The surface covered by this 87-residue minibinder is a patch of strands and loops, rich in aromatic and basic side chains, on a beta/gamma crystallin family protein from Nostoc.

Target, possibly one domain of the protein: MKIVDTNHLFVELSFEEASTIKGGAKVLLRENIDYGGKTFSATRSRPYVGDDFNDETSSIIITGGTWRFYADANYTGSFKDLGPGYYPWVENFGITNDTISSLKLIAS

Starting binder: QKLEVTIDFEKEIISKTNDRVTARVIKNGRTYDVTITFNKDEDTVTATVNGGDPTTARVDEGDIFVDLNPGGADPVADLDEVDYEIQ

Predicted structure:
Amino acid sequence: MKIVDTNHLFVELSFEEASTIKGGAKVLLRENIDYGGKTFSATRSRPYVGDDFNDETSSIIITGGTWRFYADANYTGSFKDLGPGYYPWVENFGITNDTISSLKLIAS
Amino acid sequence: QKLEVTIDFEKEIISKTNDRVTARVIKNGRTYDVTITFNKDEDTVTATVNGGDPTTARVDEGDIFVDLNPGGADPVADLDEVDYEIQ
């Protein structure tokens, strides 16, 4: 009898419960360059980032998913798609500073 | 409507009302005062750490990242997650 199979099953279950719960699509919109200031976070499409964050975004962190960032609310206007990564200044990645009004999750 | 907050790591609840929870959280040997606030007029939840810059999520997200070192050099290494529910 091998005890290894029991330990292997326990490790796999623990990994799925503890480690992978937070692996989904996530985006952080940050107010200032280099990830400073206030933050708007989302895990799903948002037709409006709210009055406090509308036209405020200067940097972006994406930990999962591919996101489409729109200049206008309700997924309208010009847009740019970004995948997981660190975007310390949105102008370097094709997004005009302080213009994002909506965002859509387009691929996980 | 009232705010329910779940914190799965070491903490002490400092105060709790229907729309605000303040907890003292211990992570990596450091102590942080985390405040989670429900804004019913905006349908948002905000989180601050030691009174710093807020993070905001829509109420239907159900979780919010707290930035334990706002303005720090490694923006991902200092993020933690707090679960919430509006009832």

All structures and effects on binding here are computed predictions, not laboratory measurements.

At the start, binder P54 and T56 pair their backbones with target T39 and S41. Binder R58, D60 and E61 gather around target R46, binder F65 and E81 meet target K26, and binder P75 and V76 rest against target Y86. Each round makes two substitutions in the current lead, the best binder so far.

Round 1 makes A57->I and R58->S, and predicted affinity falls sharply. In the starting binder, A57 only grazes target S41, while R58 lies against target F40 and R46. The variant cannot be placed reliably. Serine may be too short to cover that surface, but the two effects are not separated.

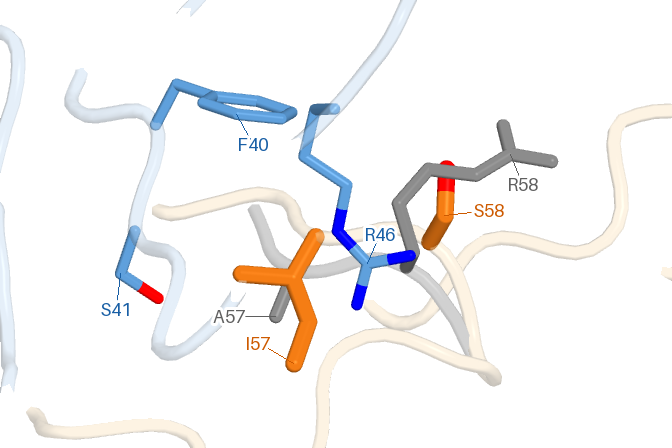
A57->I and R58->S laid onto the earlier pose near target F40, S41 and R46, with old side chains gray, new ones orange and target residues blue. Each close-up shows one of several predicted models, with close polar atoms joined by dashes; only those that persist from model to model count as bonds in the text.

In round 2, D8->P with E85->V scores above the start and becomes the current lead. Neither position holds a steady target contact before or after. Binder V76 gains contact with target I61, but no direct interaction explains the improvement.

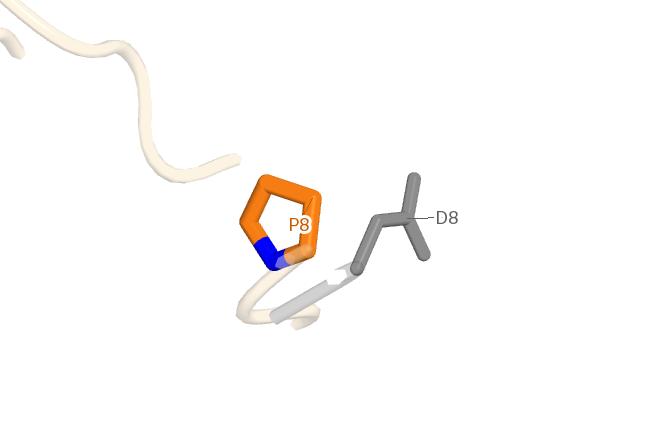
D8->P, with the old binder laid onto the new pose and no target residue near enough to draw.

Round 3 pairs R58->F with F65->I, and predicted binding is greatly reduced. Binder R58 touches target F40 and R46, and binder F65 covers target K26 and L28. The variant has no dependable pose, so the cause is unclear.

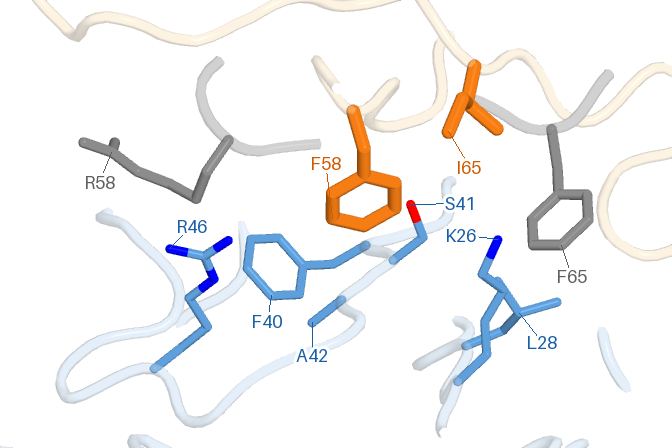
R58->F and F65->I on the earlier pose, beside target K26, L28, F40 and R46.

With F65->V and V76->E in round 4, predicted binding is essentially unchanged, and the current lead stays. Valine still reaches target K26 and L28, while glutamate keeps target Y86 but gives up I61 and T63. The binder shifts, trading its D74 hydrogen bond to target Y86 for a D83 salt bridge to target K22, so gains and losses may cancel.

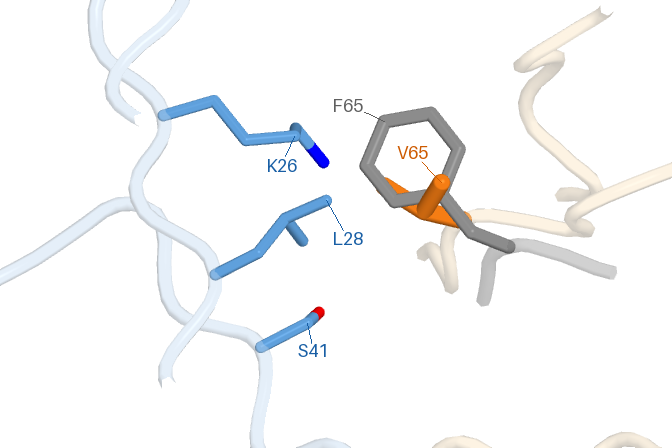
F65->V beside target K26, L28 and S41.

Round 5, E61->T with V76->W, scores far below the current lead. Binder E61 hydrogen-bonds to the backbone and side chain of target T43 and forms a salt bridge with target R46. Binder V76 sits against target I61, T63 and Y86. No reliable pose emerges, perhaps because threonine lacks glutamate's reach and charge, or because tryptophan is too bulky.

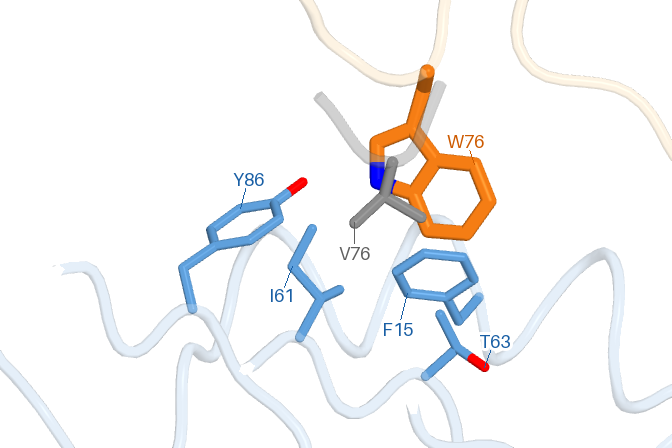
V76->W on the earlier pose, among target F15, I61, T63 and Y86.

Round 6 brings V76->Y and E81->D, and the variant is much less likely to bind, by the model. Its placement is uncertain. A large ring may again crowd the valine's site, or the shorter aspartate may miss the salt bridge that binder E81 makes with target K26.

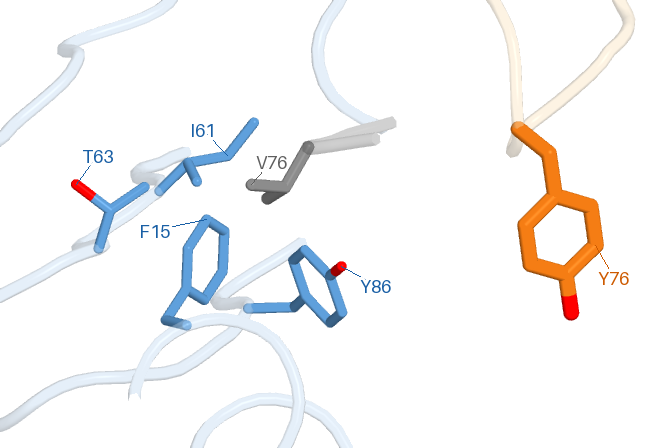
V76->Y on the earlier pose, among target F15, I61, T63 and Y86.

After P54->Y and R58->D in round 7, predicted affinity is far lower. Binder P54 leans on target K38 and pairs with the backbone of target T39. Aspartate might seem a better neighbour than arginine for target R46, yet the variant finds no convincing pose. Disturbed strand pairing or lost cover of target F40 could be responsible.

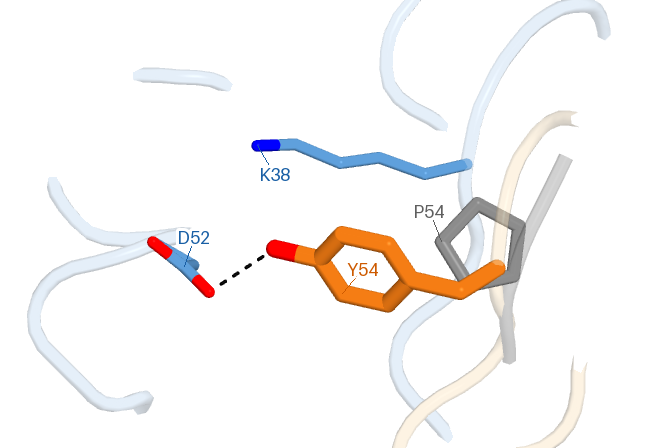
P54->Y near target K38 and D52.

Round 8 combines R58->F with D80->I, and predicted affinity rises, so both are carried forward. Phenylalanine keeps the contacts with target F40 and R46, adds target V49, and removes a positive charge beside R46. In the shifted pose, binder A57 meets target S41 and binder D67 forms a salt bridge with target R30, while the binder's D74 and V76 release target Y86 and I61, respectively. Position 80 has no steady contact either way, making the ring the likelier contributor, though it is not tested alone.

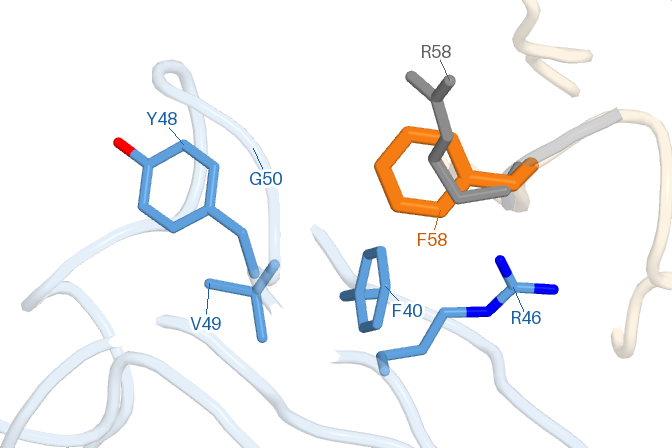
R58->F near target F40, R46 and V49, with the old binder laid onto the new pose.

In round 9, P8->A and E61->G greatly reduce predicted binding. Binder P8 only brushes target V11, E12 and L13, whereas binder E61 bonds to target T43 and R46. The variant cannot be positioned with confidence. Losing the glutamate's bonds is a plausible cause, although both substitutions may also loosen loops.

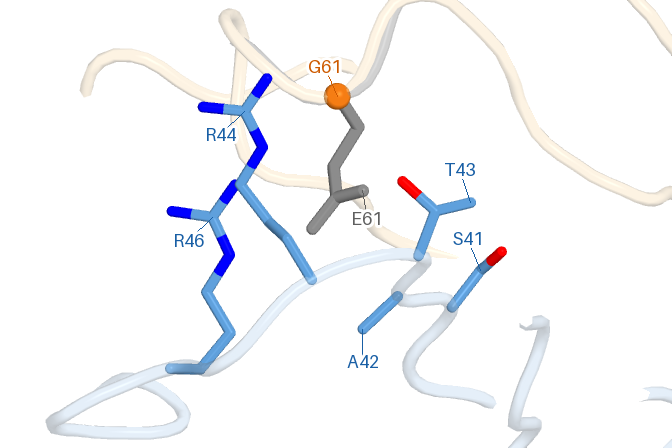
E61->G on the earlier pose, beside target A42, T43 and R46.

Round 10, F9->G with F65->I, scores above the current lead and replaces it. Glycine gives up a contact with target L13. Isoleucine retains target K26, L28 and a backbone hydrogen bond to S41, and adds target I21. The binder moves, bringing its E81 and D83 onto target K22. Both substitutions from round 3 are now present, which suggests that their effect depends on the surrounding sequence.

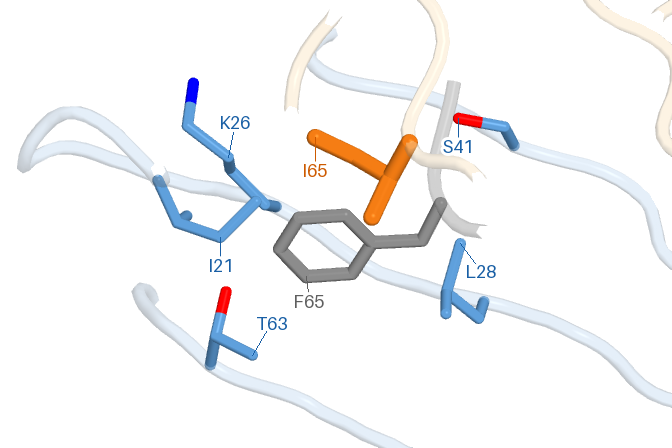
F65->I among target I21, K26, L28 and S41.

Round 11 makes K27->D and P75->L, and predicted affinity falls. Position 27 loses a faint contact with target E16. Leucine touches target Y35 and Y86 as proline does, but binder D63 loses its salt bridge to target K26, and binder E81 no longer nestles against target K22. Proline's rigidity may matter, or aspartate may be unwelcome near the acidic target E16.

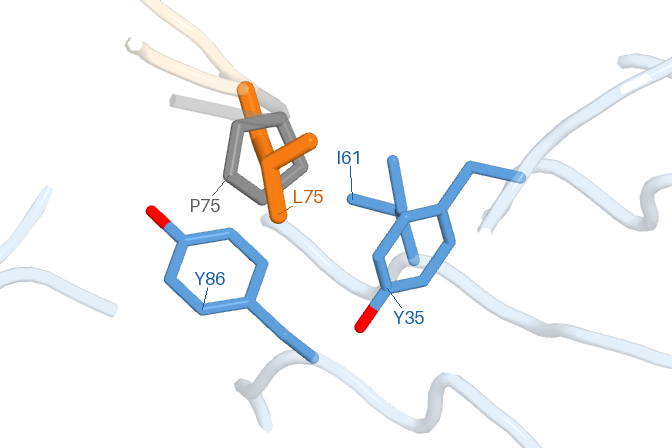
P75->L beside target Y35, I61 and Y86.

With I65->E and L79->V, round 12 scores far below the current lead. Glutamate stays against target K26 and L28 and even forms a salt bridge with K26, but loses target I21. Valine loses the leucine's contacts with target I21 and L28, and the pose shifts. A new charge pair apparently cannot make up for the lost hydrophobic cover.

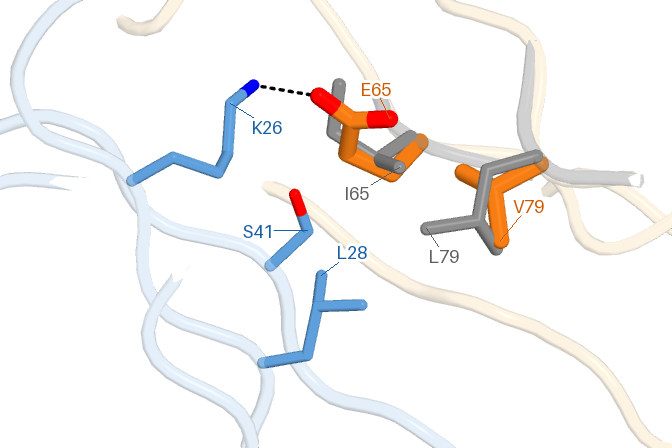
I65->E and L79->V near target K26, L28 and S41, with the old binder laid onto the new pose.

Round 13 joins E61->R to L79->V, and predicted affinity drops steeply. Arginine keeps none of the glutamate's contacts with target A42, T43 and R46, possibly because R46 repels it. Valine again falls short of target I21 and L28. The shifted binder gains a salt bridge from its D60 to target R44, but two separate patches lose contacts, and either could explain the drop.

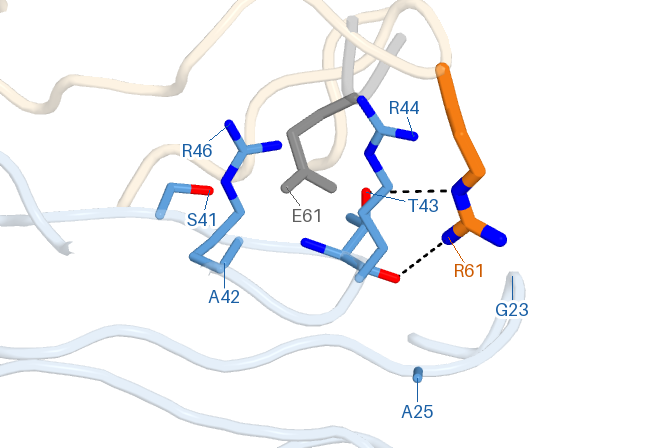
E61->R near target A42, T43, R44 and R46.

In round 14, I65->V and E81->Y leave the design less likely to bind, by the model. Valine loses target I21, as does binder L79 when the pose moves. Tyrosine still touches target K26 but lacks the glutamate's salt bridge to it and its contacts with target I21 and K22. Shorter reach and lost charge may both count.

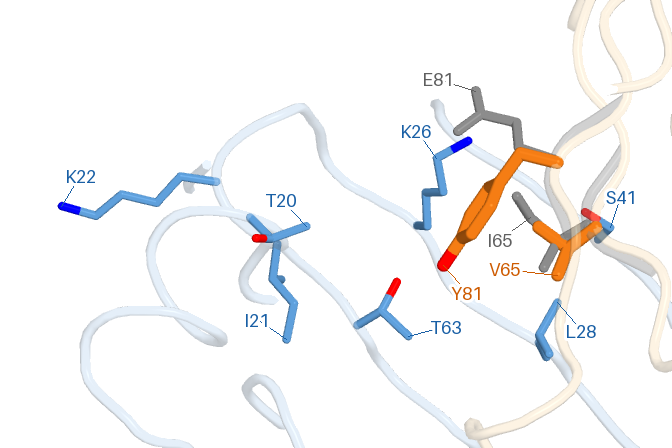
I65->V and E81->Y among target I21, K22, K26 and L28.

Round 15 introduces N28->G and D60->F, and predicted binding is much reduced. Position 28 loses only a glancing contact with target E16. Position 60 keeps its backbone hydrogen bond to target R44 but exchanges a salt bridge with target R46 for ring contact. The binder shifts and loses touch with target I21. An acid probably suits this loop better, though the glycine may play a part.

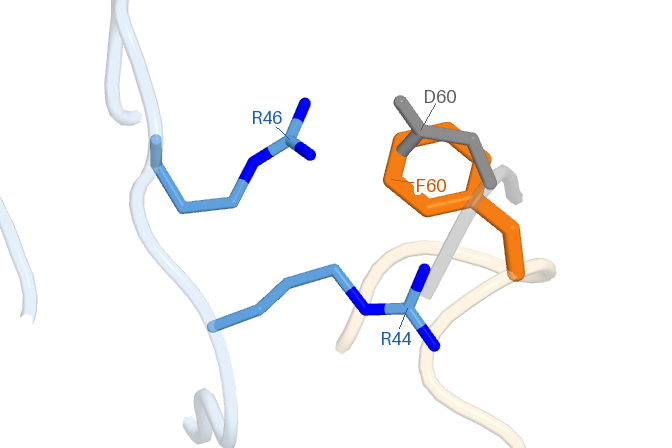
D60->F beside target R44 and R46.

Round 16 makes V45->I and D63->T, and predicted affinity is higher, so both are kept. Position 45 has no steady target contact in either form. Binder D63 forms a salt bridge with target K26 and touches T43, while threonine merely skims target S41. The shifted binder also loses contacts with target I21 and K22, so the contacts do not explain the gain.

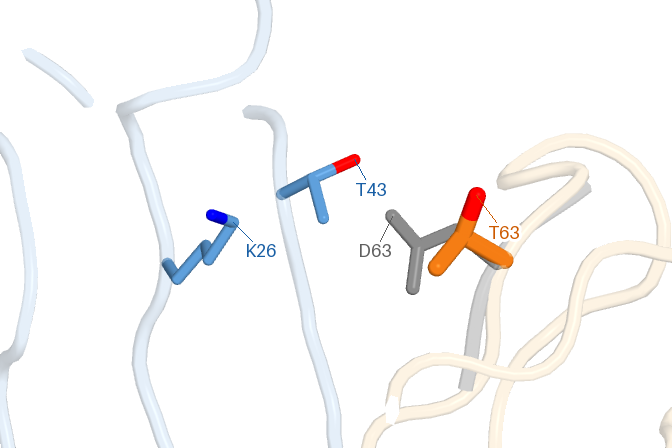
D63->T near target K26 and T43.

The round 16 design is the best of the series, scoring far above the start with a confidently predicted interface. It carries D8->P, F9->G, V45->I, R58->F, D63->T, F65->I, D80->I and E85->V.

Final binder: QKLEVTIPGEKEIISKTNDRVTARVIKNGRTYDVTITFNKDEDTITATVNGGDPTTAFVDEGTIIVDLNPGGADPVADLIEVDYVIQ

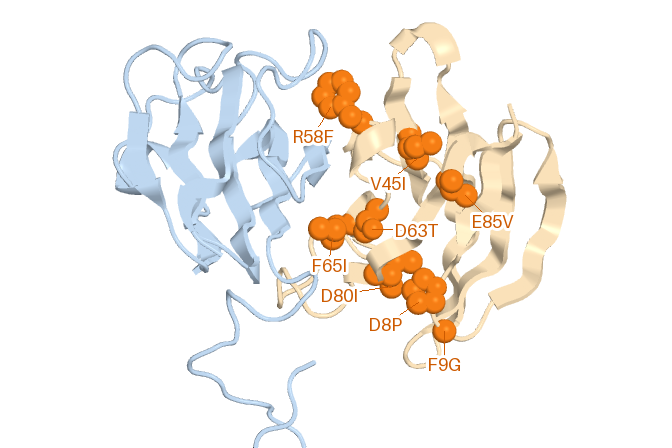
The final complex, with the target pale blue, the binder pale orange and side chains that differ from the start as orange spheres.

Against this target, the predictions favor a binder whose P54 to T56 segment pairs with the backbone of target T39 and S41. Beside it, they favor phenylalanine at binder 58 over target F40, R46 and V49, and acids at binder 60 and 61 facing target R46, with E61 also bonding to target T43. Hydrophobic side chains at binder 65 and 79 cover target L28, flanked by acids at binder 67 and 81 that pair with target R30 and K26. Compact P75 and V76 on the binder meet target Y86.

Since substitutions come in pairs, what to avoid is inferred. The predictions disfavor binders that lose the acids at 60 or 61, replace E81 or P75, shorten L79, or carry a small polar residue at 58 or a large ring at 76. An extra salt bridge does not by itself ensure higher predicted affinity, and a side chain that suits one version of the binder may not suit another.